A minibinder against bacterial ribosomal protein uS5

The starting design was a 64-residue minibinder that laid a strand and a helix against its target, the bacterial small ribosomal subunit protein uS5. All structures and binding outcomes here were predicted by computation, and none came from an assay.

Target sequence: MSEKETAGLEEEVIKIYRVGHMEKGGRRLRYTAMVVVGDKNGTVGLGYGKANQVPAAVEKAVKIARKSAVKVARHGNTIPHQIMARYEASKVLLKPASSGTGVIAGPAVRAVLEAAGIKDILSKSFGTNNAKNLAKATWEGLKSLRSKEEVEGLRGVKLQ

Starting design: DDDEPGNKTVVLKIKPVVEGGKDYYNILITVFIKGEPNPIKRPYKKVEVSKIREFFEKVLEILQ

The predicted pose of the binder on its target:
Amino acid sequence: MSEKETAGLEEEVIKIYRVGHMEKGGRRLRYTAMVVVGDKNGTVGLGYGKANQVPAAVEKAVKIARKSAVKVARHGNTIPHQIMARYEASKVLLKPASSGTGVIAGPAVRAVLEAAGIKDILSKSFGTNNAKNLAKATWEGLKSLRSKEEVEGLRGVKLQ
Amino acid sequence: DDDEPGNKTVVLKIKPVVEGGKDYYNILITVFIKGEPNPIKRPYKKVEVSKIREFFEKVLEILQ
């Protein structure tokens, strides 16, 4: 089994809420769970699940979050470079910040950043305020960050 | 969108802990109720891993 899946999830943040679902024959109640998992040391995963029962919705979301968990590049308590992250109609601008800035983000974006262990960052969201899409955009942005070593290598090649 | 929006949201912050060689969860439940300015927070310590599924069934009662 993958060792990164056993890296120890230090914290899971689960948001659970009820939604209505209209089916043939009447209304049914469904539950949505959004799960952010992370070790606060660069590993973060995100999952979403819906089901007729809360435990089932959470189980789906946790399974996806743990399976999707990846190690992302960081620079100390912040990110190595600016990025505009996207998912569907949502965009999230992520900017490095100096020590002491804190995590400047709305709730969905903050949950992902904190689970990854980022302590100083600036963010701004654009487009839909859908918590699912904002969280997914942030996660996609974190996955695409390049480490200091990668950036230095790319610049060296370009300069030469 | 044909339903009334749910007036309650449960946020769980779940932290795994190890004590005496056994795995547990520390859980903070925060319940937000529409129209109420102060959320309700309840901590639960040393929740056994095998009990987590039953714990979420209790969350269902809160969401009703």

The binder's first strand paired with a target strand, V10, L12 and I14 making backbone hydrogen bonds to target I16, I14 and E12, respectively. Alongside it, binder helix residues F56, V59, L60 and L63 covered a largely nonpolar patch formed by target I14, I16, Y17, Y31, V54, P55 and V58. Each variant was built on and compared with the working design, the best so far.

1. K13W replaced a strand lysine that formed a salt bridge with target E11 and lay against target V13. Predicted engagement was reduced, and no reliable pose emerged. The lost charge pair or the bulky indole may have been responsible.

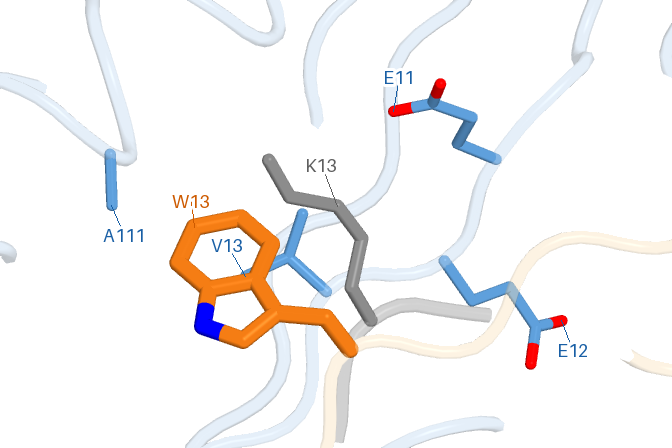
K13W beside target E11, E12, V13 and A111, with the old side chain gray, the new one orange and target residues blue. Each close-up shows one of several predicted models, with close polar atoms joined by dashes; only those that persist from model to model count as bonds in the text.

2. V10Y changed the strand valine whose backbone paired with target I16. This was a downgrade to predicted binding, with no clear docking position. Valine's β-branched side chain favors an extended backbone, which tyrosine perhaps supported less well here.

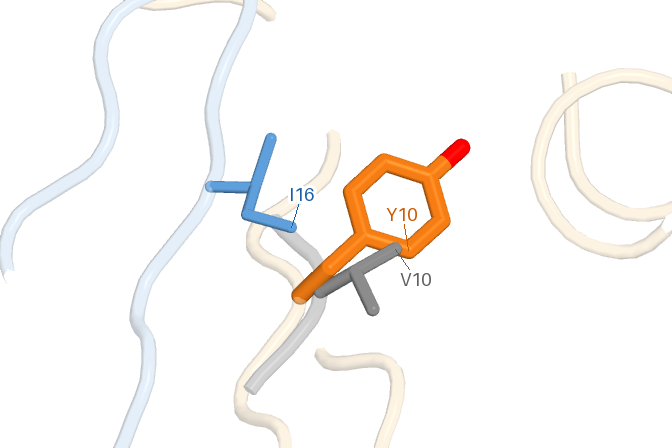
V10Y overlaid on the earlier pose, with target I16.

3. V10M put methionine at the same position, opposite target I16. It produced looser computed binding and an uncertain pose. A flexible hydrophobic chain evidently could not stand in for valine, suggesting that shape mattered.

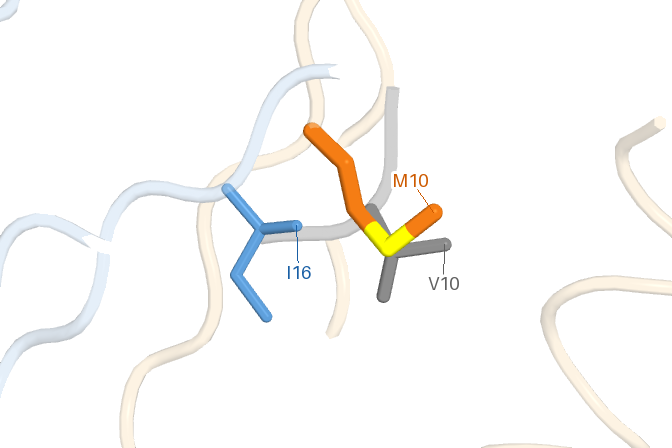
V10M beside target I16.

4. D3E+E57D+Q64F altered loop residues D3 and Q64, which grazed target V19 and R18, respectively, and helix residue E57, which grazed target P55. The predicted interaction suffered. The binder could not be placed reliably, and those marginal contacts did not explain the loss.

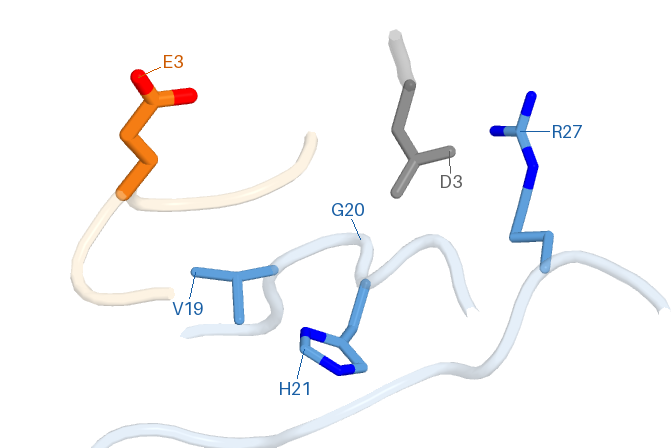
D3E overlaid on the earlier pose, with target V19, G20, H21 and R27.

5. D3F+E4Y+I14H changed the loop acids that brushed target V19 and R18, along with the strand isoleucine paired with target E12. The modeled complex was destabilized and its arrangement unclear. A polar histidine may have suited the strand poorly, but the loop aromatics could equally have been responsible.

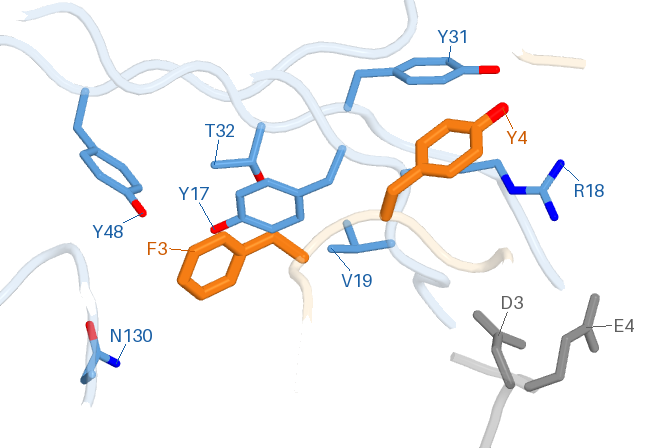
D3F+E4Y overlaid on the earlier pose, with target Y17, R18, V19, Y31, T32, Y48 and N130.

6. I14L+I52F+F56L changed that same strand isoleucine and two helix residues: I52, which had no steady contact, and F56, which rested on target I14, P55 and V58. The binder was predicted to stick far more tightly, and this became the working design. L14 kept the backbone bond and packed against target E12 and I14, F52 reached target I14, and L56 retained target P55 and V58. Binder E4 also gained a backbone bond to target G20. The hydrophobic side chains probably fitted better around target I14, though no single substitution could be credited.

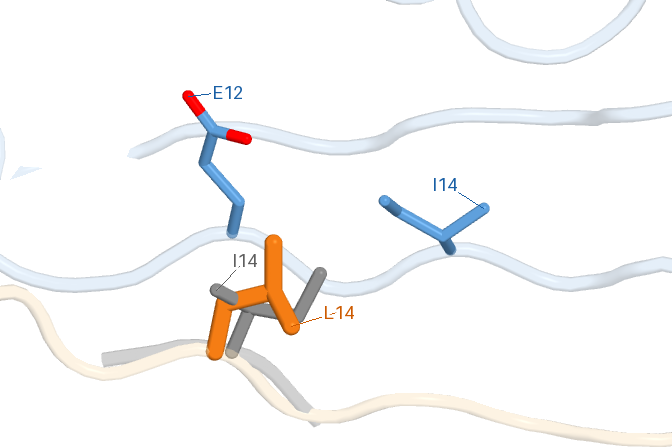
I14L beside target E12 and I14.

7. D3E alone lengthened a loop aspartate that now skimmed target K50. Predicted engagement was comparable, so D3 stayed. E3 formed a salt bridge with target K50 while binder K13 lost its bridge to target E11, possibly an even trade.

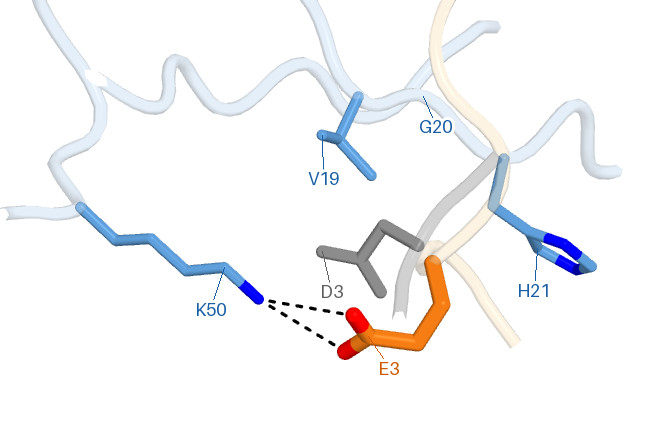
D3E beside target V19, G20, H21 and K50.

8. R53Y replaced a helix arginine that lay on target P55 and formed a salt bridge with target E59. The substitution was neutral for predicted binding and was not kept. Tyrosine covered target P55, V58 and E59, while binder T9 lost touch with target Y17. The ring's packing may have made up for the lost charge pair.

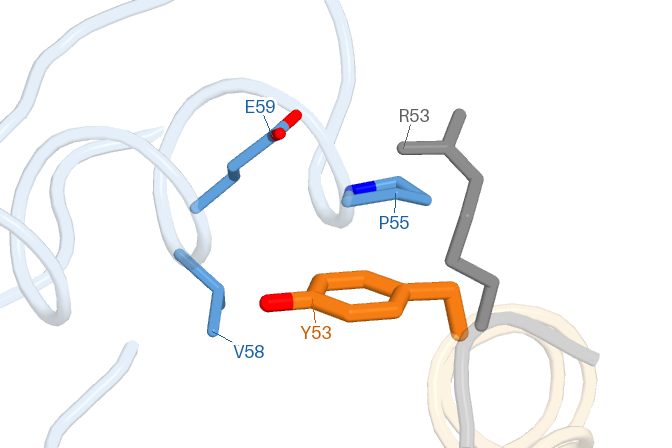
R53Y beside target P55, V58 and E59.

9. V10L returned to the valine paired with target I16. It produced far looser computed binding. The local backbone bond survived, but binder E4 lost its bond to target G20, K13 its bridge to target E11, and V59 its contact with target I16. Like tyrosine and methionine, leucine is larger than valine and lacks β-branching, so it may have disturbed how the strand sat.

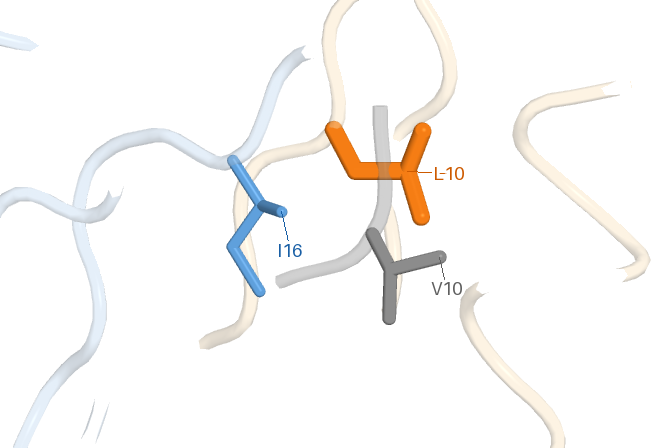
V10L beside target I16.

10. L63Y enlarged a helix leucine nestled against target I16, Y17 and Y31, its backbone hydrogen-bonded to target R18. The predicted interaction suffered badly, leaving no dependable pose. The site probably could not accommodate a longer, rigid ring with a polar tip.

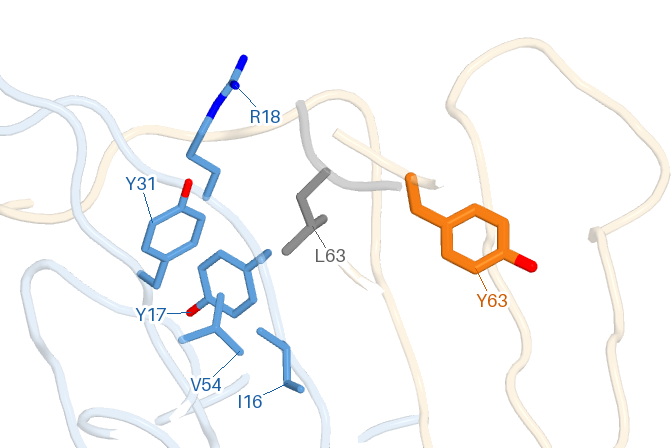
L63Y overlaid on the earlier pose, with target I16, Y17, R18, Y31 and V54.

11. E4L replaced the loop glutamate whose backbone bonded to target G20. The modeled complex was strongly destabilized, with no settled binding mode. A backbone bond does not require glutamate, so that contact alone did not explain the result.

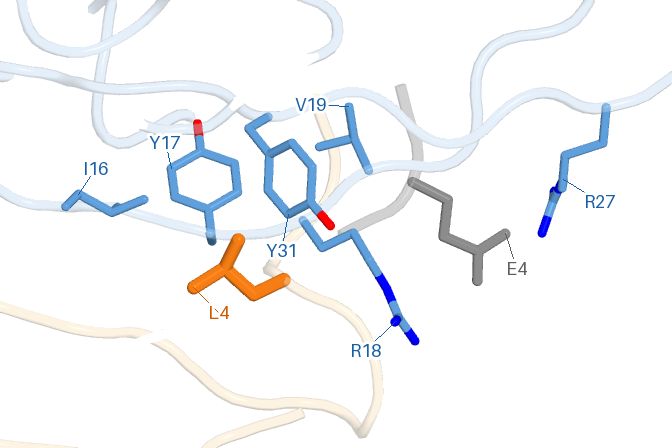
E4L overlaid on the earlier pose, with target I16, Y17, R18, V19, R27 and Y31.

12. K13H replaced the strand lysine, which bridged to target E11 but also sat near the positive charge of target K40. The binder was expected to stick more tightly, and this became the working design. H13 packed against target V13 and binder K15 against target E11, although binder E4 lost its bond to target G20. A mostly neutral histidine may have eased repulsion without tryptophan's bulk.

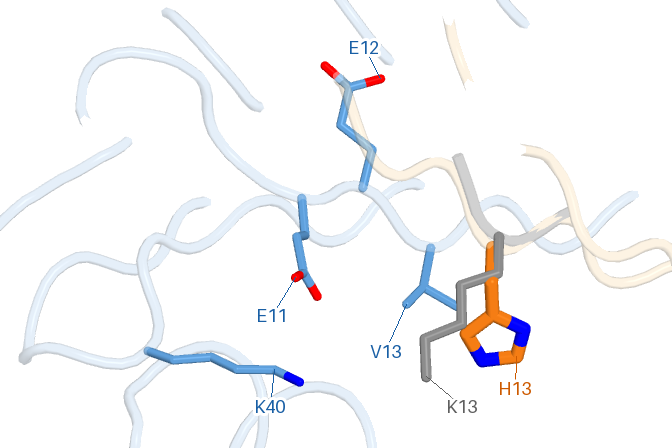
K13H beside target E11, E12, V13 and K40.

13. D3E+V11I+H13K changed the loop and strand together. D3 had touched target V19, hydrogen-bonded to target H21 and bridged to target K50, while V11 and H13 lay against target K15 and V13, respectively. Predicted engagement was reduced. E3 lost the bond to target H21, I11 kept its contact, and K13 only brushed the target strand, though binder E4 regained its bond to target G20. Restoring lysine was a plausible cause, given the previous variant, but was not isolated here.

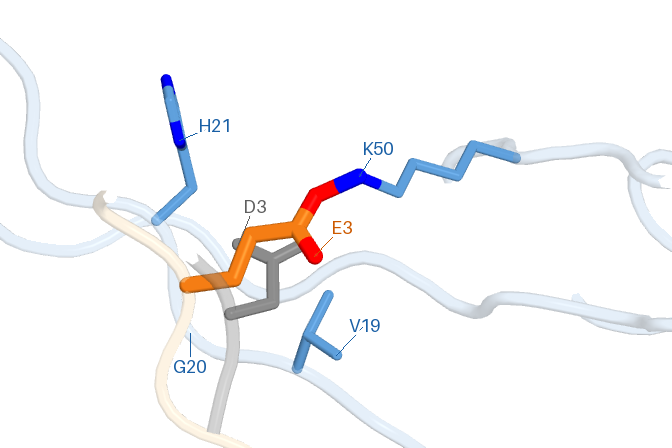
D3E with target V19, G20, H21 and K50.

14. R53W exchanged the helix arginine on target P55 and E59 for tryptophan. This amounted to a downgrade in predicted binding. The indole touched both residues but formed no salt bridge. Since tyrosine had given up that bridge harmlessly, tryptophan's size or shape was the likelier problem.

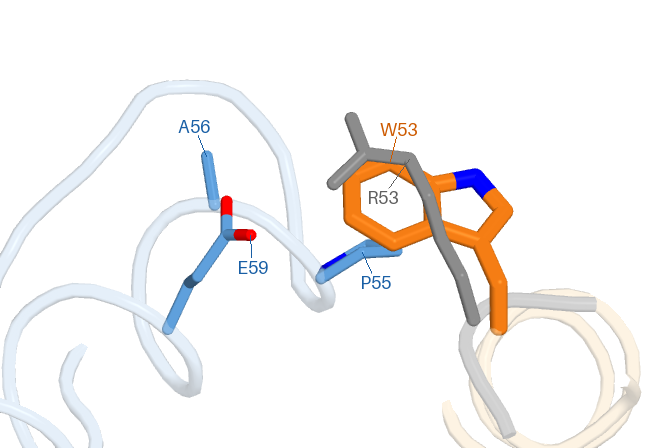
R53W beside target P55, A56 and E59.

15. T9Q+K15H+L63D changed strand residues touching target K15 and E11, respectively, plus the leucine against target I16, Y17 and Y31. Together they produced far looser computed binding and no trustworthy pose. Placing aspartate's charge on that nonpolar patch was the likeliest cost, although the strand substitutions may have contributed.

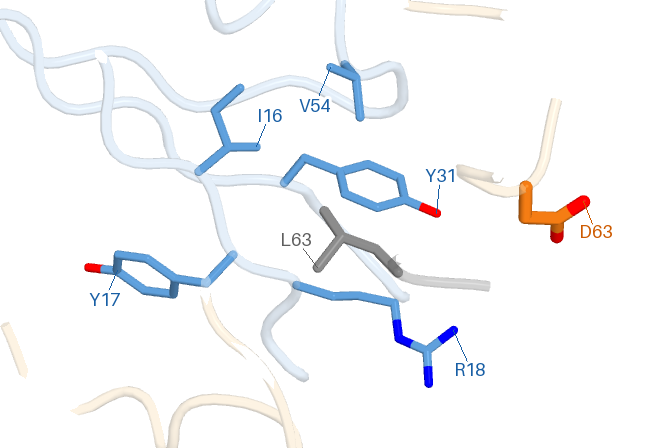
L63D overlaid on the earlier pose, with target I16, Y17, R18, Y31 and V54.

16. L60E put an acid in place of the helix leucine resting on target Y31 and V54. The predicted interaction benefited, and this became the working design. E60 kept both contacts, added target Q53 and hydrogen-bonded to the backbone of target V54. Binder D3 lost its bridge to target K50, and V59 its packing on target I16 and V54. Glutamate probably suited this spot because its methylenes could pack while its carboxylate satisfied a backbone amide at the start of a target helix.

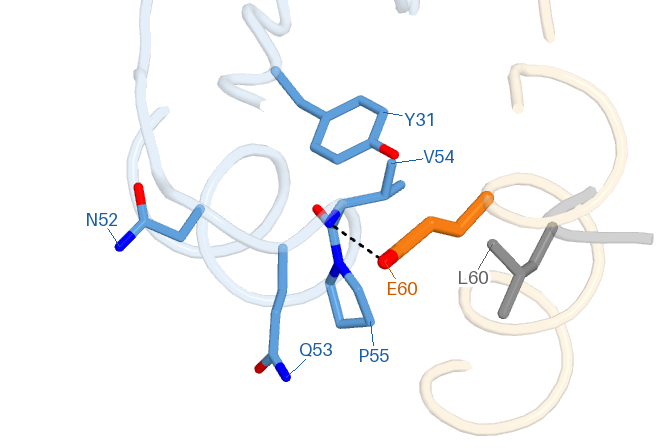
L60E beside target Y31, N52, Q53, V54 and P55.

17. R53K shortened the arginine that lay on target P55 and bridged to target E59. The modeled complex was essentially unaffected, so arginine stayed. Lysine kept the packing but not the bridge, while binder D3 regained its bridge to target K50. The charge pair at binder position 53 again appeared dispensable.

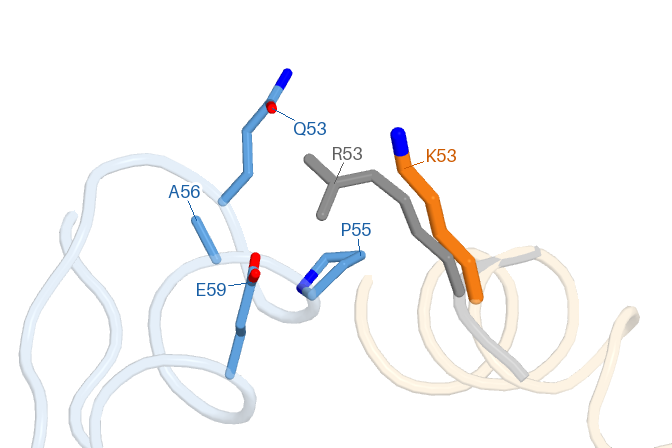
R53K beside target Q53, P55, A56 and E59.

18. G6W added a large side chain to a loop glycine that had only grazed target R18. The binder was predicted to stick about as before, and the substitution was not kept. W6 made a backbone bond to target R18 and lay against target R18, G20 and R27. Why these contacts brought no gain was unclear, though ordering a flexible loop may have offset them.

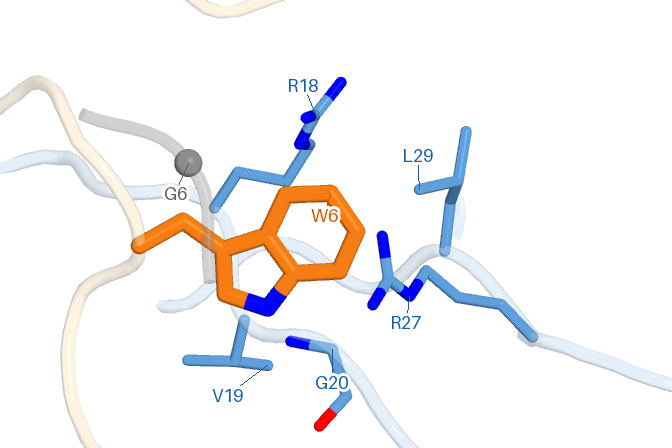
G6W beside target R18, V19, G20, R27 and L29.

The best design overall was variant 16, carrying K13H+I14L+I52F+F56L+L60E. It was predicted to bind far better than the start, with a confidently modeled interface.

Final design: DDDEPGNKTVVLHLKPVVEGGKDYYNILITVFIKGEPNPIKRPYKKVEVSKFREFLEKVEEILQ

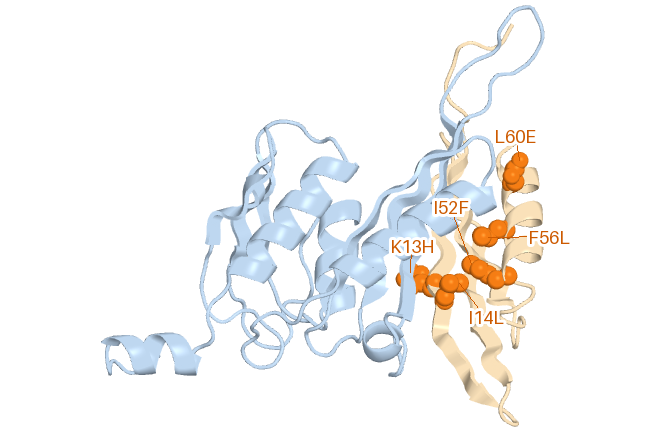
The final complex, with the target pale blue, the binder pale orange and side chains that differ from the start as orange spheres.

The predictions favored a binder that paired its strand with target I16, I14 and E12 through positions 10, 12 and 14, and covered the adjoining nonpolar patch with its helix. On the strand, they preferred a small β-branched valine at 10 and histidine over lysine or tryptophan at 13. Binder L14, F52 and L56 were favored as a hydrophobic set around target I14, P55 and V58. Farther along the helix, the preference was for glutamate at 60, reaching the backbone of target V54, and leucine at 63 against target I16, Y17 and Y31. Binder position 53 tolerated arginine, lysine or tyrosine. The predictions argued against larger side chains at binder position 10, tryptophan at 13 or 53, leucine in place of E4, and tyrosine or, less certainly, aspartate at 63.